Minibinder variants against capsule O-acetyl transferase

The target is capsule O-acetyl transferase from Enterobacteriaceae. Its site is a run of strands and loops near the N-terminus of the sequence shown.

Target sequence: METITKLIIEDDVECRWLTVIFRGDNNYVRIHKNSKIKGDIVATKGSKVIIGRRTTIGAGFEVVTDKCNVTIGHDCMIARDVILRASDGHPIFDIHSKKRINWAKDIIISSYVWVGRNVSIMKGVSVGSGSVIGYGSIVTKDVPSMCAAAGNPAKIIKRNIIWARTDKAELISDDKRCSSYHAKLTQ

Starting minibinder, 66 residues: MKVESPNGDLRLELPIKDKEKVKEAQKKIDELSKEWKEKGSKDFYEKLLDILEEAGLKNRIKIIKE

All structures and binding effects here are computed, not measured. Each mutant is made from and compared with the template, the best design so far.

When R60F+K62S+E66Y is applied, contact with the target is predicted to weaken. Arg60, Lys62 and Glu66, on the binder's third strand, have no stable contacts beforehand, and the mutant cannot be placed reliably, so contacts do not explain the decline.

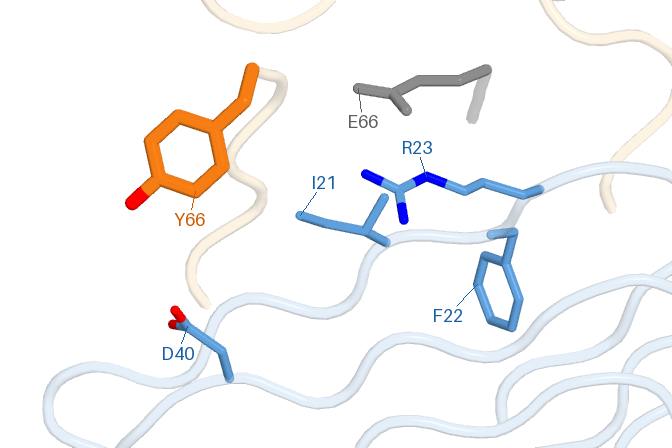
E66Y is overlaid on the earlier pose, old side chain gray and new orange, with target Ile21, Phe22 and Arg23 in blue. These views use one predicted model apiece and draw its polar contacts as dashes; the text goes by what most predictions agree on, which may be fewer bonds.

Should R11V+R60W+K65L be made, predicted recognition of the target improves greatly. None of the old residues holds a lasting contact. In a shifted pose, second-strand Val11 rests against target Ile4 and Lys6 and forms backbone hydrogen bonds with Thr5 and Leu7. On the third strand, Trp60 lies against target Arg16 and Trp17 and pairs with the Leu18 backbone, while binder Leu65 meets target Phe22. Shedding positive charge near a lysine and an arginine may help, though no substitution is isolated. This mutant becomes the template.

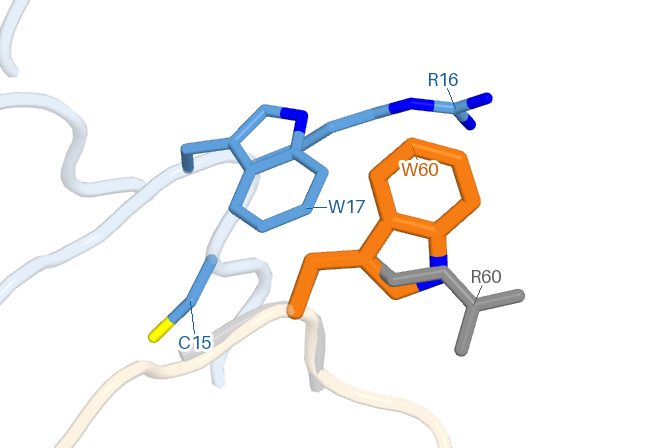
R60W is shown with target Cys15, Arg16 and Trp17.

Given V11E, the model expects essentially unaltered binding. Glu11 keeps the valine's packing and backbone bonds and adds a salt bridge to target Lys6. The cost of drawing charges out of water may offset that bridge. The template keeps Val11.

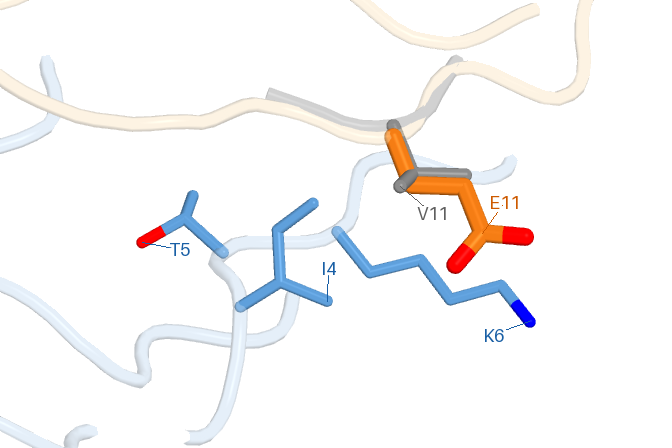
V11E is shown with target Ile4, Thr5 and Lys6.

In this binder, I63W sharply reduces predicted binding. Either third-strand residue touches target Leu7, but binder Leu10 now loses target Phe22, and binder Glu13 loses its packing and salt bridge with target Lys6. Binder Lys17 gains contact with target Asp11. The bulky indole probably displaces neighboring parts of the interface.

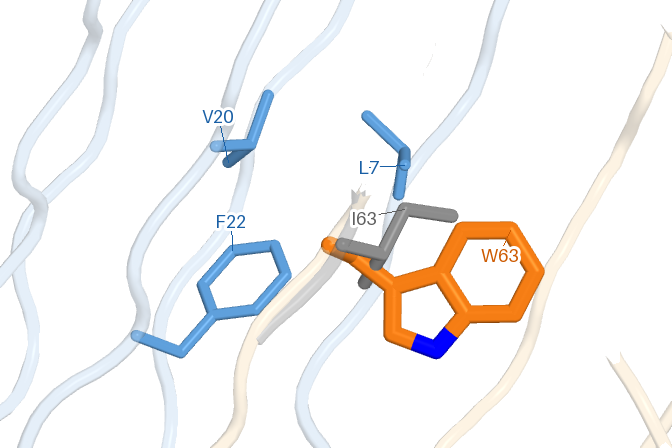
I63W is shown with target Leu7, Val20 and Phe22.

When L10N+I61M is applied, modelled binding weakens greatly. In the template, second-strand Leu10 sits against target Thr5, Lys6 and Phe22, and third-strand Ile61 against target Ile9 and Cys15. The mutant has no dependable placement. A polar asparagine may suit the phenylalanine ring poorly, but this pair cannot separate the two effects.

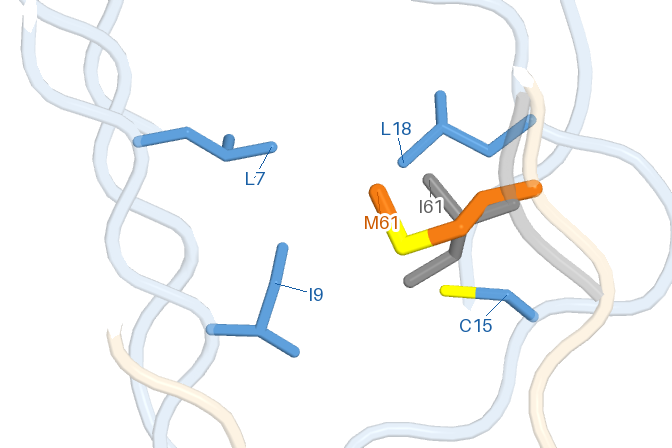
I61M is shown with target Leu7, Ile9, Cys15 and Leu18.

Should D9F+V11Q+P15S be made, recognition is expected to deteriorate severely. Beforehand, binder Asp9 grazes target Ile4 and Thr5, binder Val11 covers target Ile4 and Lys6, and binder Pro15, in a loop, touches target Ile9. Losing proline's rigidity could matter, but the mutant's pose is too uncertain to assign a cause.

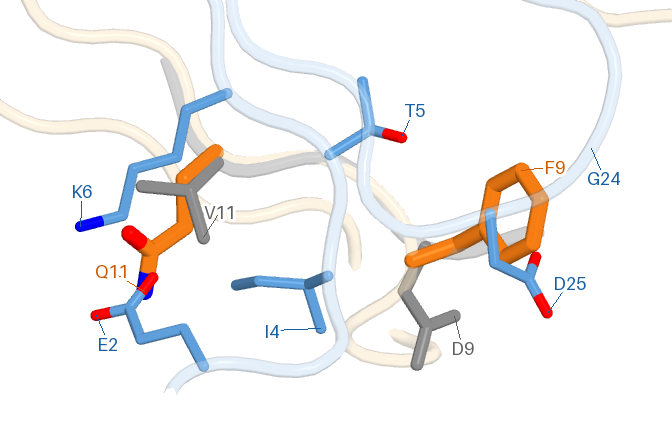
V11Q and D9F are shown with target Ile4, Thr5 and Lys6.

Given W60D, the model expects improved binding. Asp60 retains the packing against target Arg16 and Trp17 and the backbone bond to Leu18, and adds a salt bridge to Arg16. Binder Ile61 trades target Cys15 for Leu18. A complementary charge seems more useful here than a large ring. This mutant becomes the template.

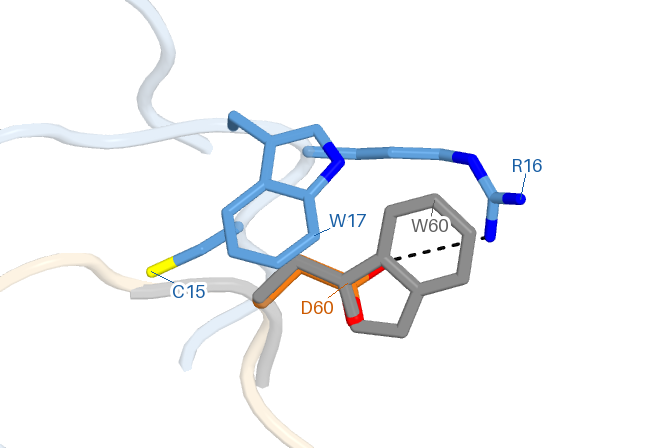
W60D is shown with target Cys15, Arg16 and Trp17.

In this binder, K62R+I63R reduces predicted binding. Binder Lys62 originally pairs with the backbone of target Leu18 and Val20, and binder Ile63 contacts target Leu7. The mutant sits differently: Arg62 pairs with target Leu7 and Ile9, close to the like charge of Lys6, and Arg63 touches target Ile9. Placing a charge at a nonpolar contact may disfavor the original arrangement.

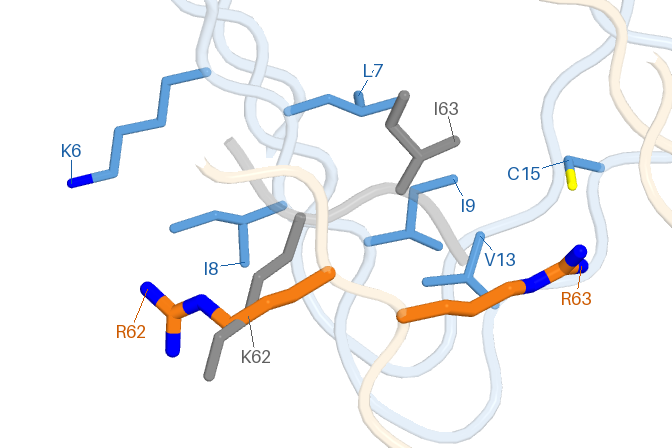
K62R and I63R are shown with target Lys6, Leu7, Ile8 and Ile9, the old binder overlaid on the new pose.

When E66W is applied, contact with the target is predicted to weaken markedly. The binder's terminal Glu66 lies against target Ile21 and forms a salt bridge with Arg23. Tryptophan keeps the backbone bond to target Phe22, adds one to Gly24 and leans on Arg23, but cannot pair charges. Binder Leu10 and Asn59 also lose their holds on target Phe22 and Val13, respectively. The acid probably anchors this end of the strand.

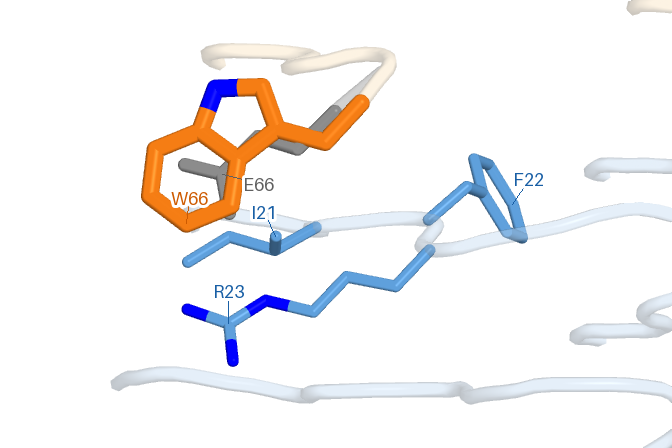
E66W is shown with target Ile21, Phe22 and Arg23.

Should E13N+K62E+L65A be made, computed recognition deteriorates greatly. Backbone pairing survives, but side-chain contacts thin out. Second-strand Asn13 lacks the glutamate's packing and salt bridge with target Lys6, Glu62 lacks the lysine's contact with target Trp17, and Ala65 scarcely reaches target Phe22, which binder Leu10 also loses. Any of these losses may contribute.

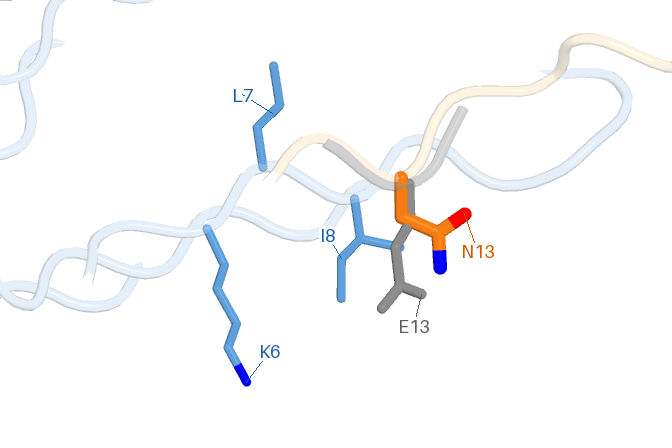
E13N is shown with target Lys6, Leu7 and Ile8.

Given L10Y+V11G+I64L, the model expects much diminished binding. Binder Tyr10 keeps target Thr5 but loses Phe22. Gly11 keeps its backbone bonds but has no side chain to cover target Ile4 and Lys6, and glycine may also loosen the strand. Third-strand Leu64 reproduces the isoleucine's contacts, so the second-strand changes are likelier causes.

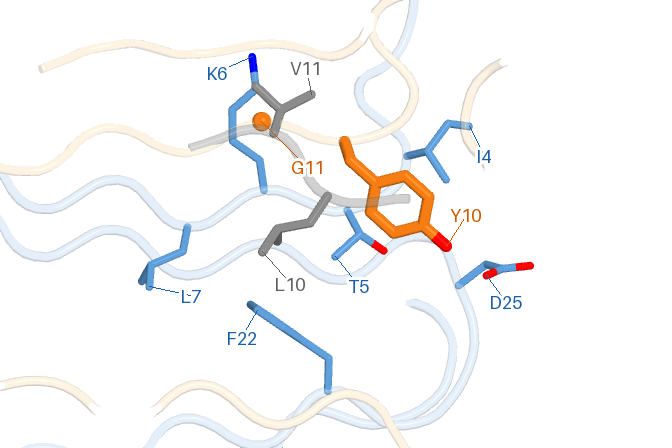
V11G and L10Y are shown with target Ile4, Thr5, Lys6 and Phe22.

In this binder, V11E+N59L boosts predicted binding. Glu11 gives up target Ile4 and forms a salt bridge with Lys6. In the binder's loop, Leu59 exchanges the asparagine's hydrogen bond to the target Val13 backbone for packing against Ile9, while keeping Cys15. Binder Asp60 gains a bond to the target Trp17 backbone, and binder Ile61 leaves target Ile9. V11E alone is neutral on an earlier template, which points to the leucine without proving it. Both substitutions enter the template.

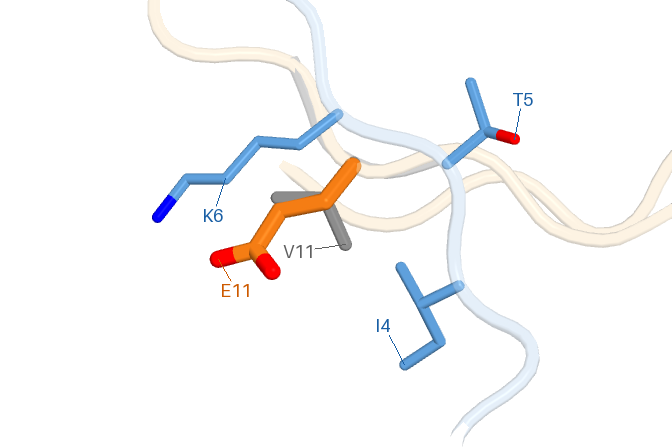
V11E is shown beside target Ile4, Thr5 and Lys6.

When P15L+L59V is applied, modelled binding weakens sharply. Both original loop residues rest on target Ile9. Leu15 instead touches target Glu10 and bonds to the backbone of Ile9 and Asp11, while the shorter Val59 only brushes target Cys15. Binder Lys17 gains a salt bridge to target Asp12, but binder Glu13 loses its bridge to target Lys6. The new polar contacts apparently cannot replace what is lost.

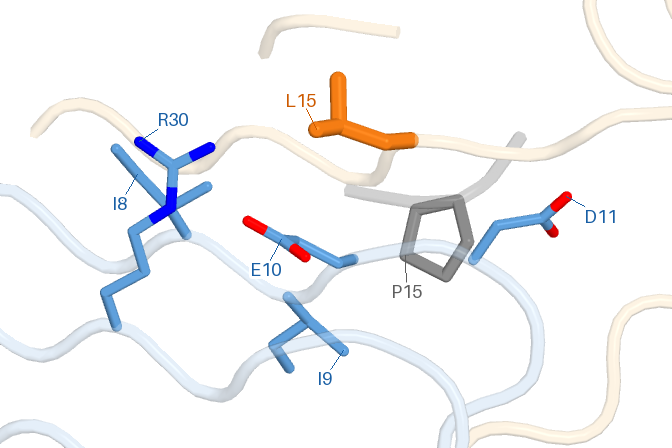
P15L is shown with target Ile8, Ile9, Glu10 and Asp11.

Should I61M be made, recognition is predicted to continue much as before. Met61 keeps target Leu18 and also reaches Ile9, while binder Lys62 loses target Thr19. This tolerance suggests that L10N drives the earlier L10N+I61M decline, although the templates differ. Ile61 stays.

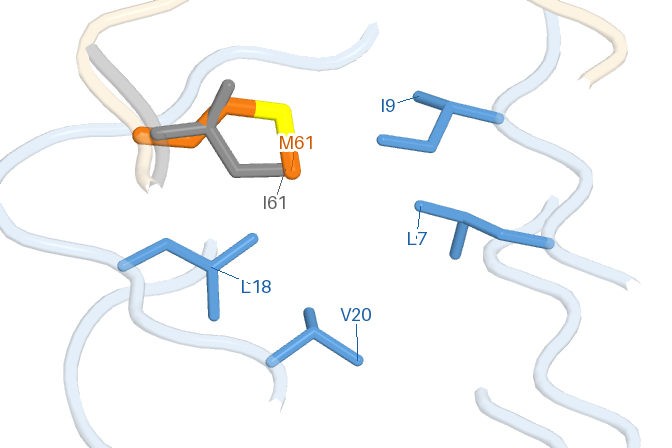
I61M is shown with target Leu7, Ile9, Leu18 and Val20.

Given I61V+I64L+L65M, the model expects roughly unaltered binding. Binder Val61 still meets target Leu18, binder Leu64 adds packing against target Ile21, and binder Met65 touches target Thr5 as well as Phe22. These conservative nonpolar exchanges appear to do equivalent work, and none is carried forward.

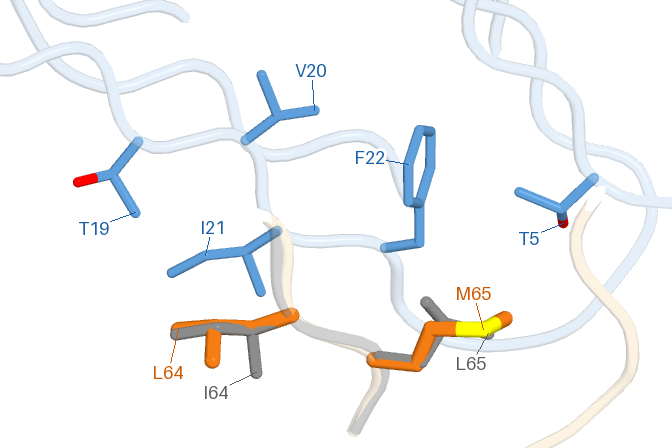
I64L and L65M are shown with target Thr5, Val20, Ile21 and Phe22.

In this binder, E13Y does not appreciably alter predicted binding. Tyr13 loses the salt bridge to target Lys6 but preserves the backbone bonds and the packing against Lys6 and Ile8, and binder Glu11 picks up target Ile4. Covering the lysine may matter more here than charge, at least with Glu11 nearby. The template is unchanged.

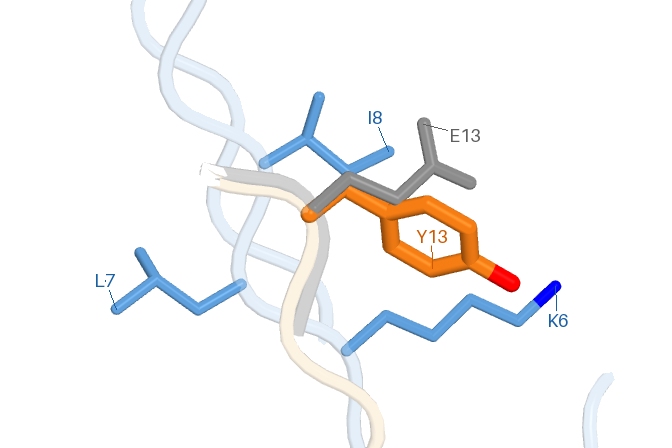
E13Y is shown with target Lys6, Leu7 and Ile8.

The best design overall is the V11E+N59L mutant, which differs from the start by R11E+N59L+R60D+K65L. Its predicted binding is far better than the start's, and its interface is modelled with confidence.

Final sequence: MKVESPNGDLELELPIKDKEKVKEAQKKIDELSKEWKEKGSKDFYEKLLDILEEAGLKLDIKIILE

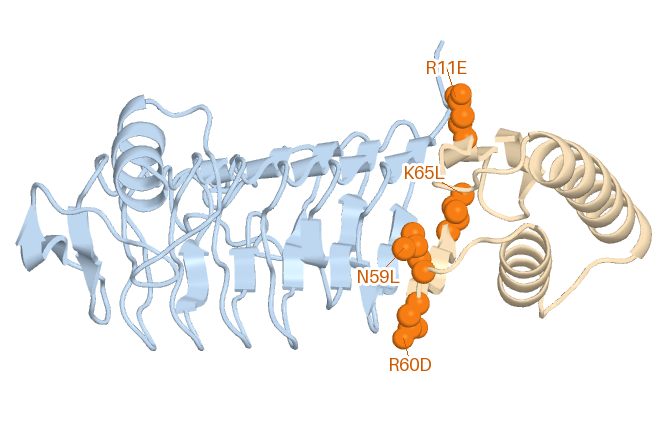
The whole final complex shows the target in pale blue and the binder in pale orange, with side chains that differ from the start as orange spheres.

The predictions favor a binder that pairs two strands with the target backbone: binder positions 11 and 13 along target Thr5, Leu7 and Ile9, and binder positions 60, 62, 64 and 66 along target Trp17 to Phe22. Pairing alone appears insufficient, and aliphatic side chains complete the fit. Binder Leu10 and Leu65 cover target Phe22, binder Leu12 and Ile63 cover target Leu7, and binder Leu14, Pro15 and Leu59 cover target Ile9. Binder positions 61, 64 and 65 accept similar nonpolar residues.

Acids are favored at binder position 66, facing target Arg23, and at 60, beside target Arg16, although the latter salt bridge is absent from the final model. Near target Lys6, binder position 11 accepts valine or glutamate, and 13 glutamate or tyrosine. The predictions argue against tryptophan at binder positions 63 and 66. Less certainly, since the evidence comes from combined substitutions, they also disfavor arginines at 62 and 63, polar groups at 10, replacing Pro15, and trimming to glycine at 11, valine at 59 or alanine at 65.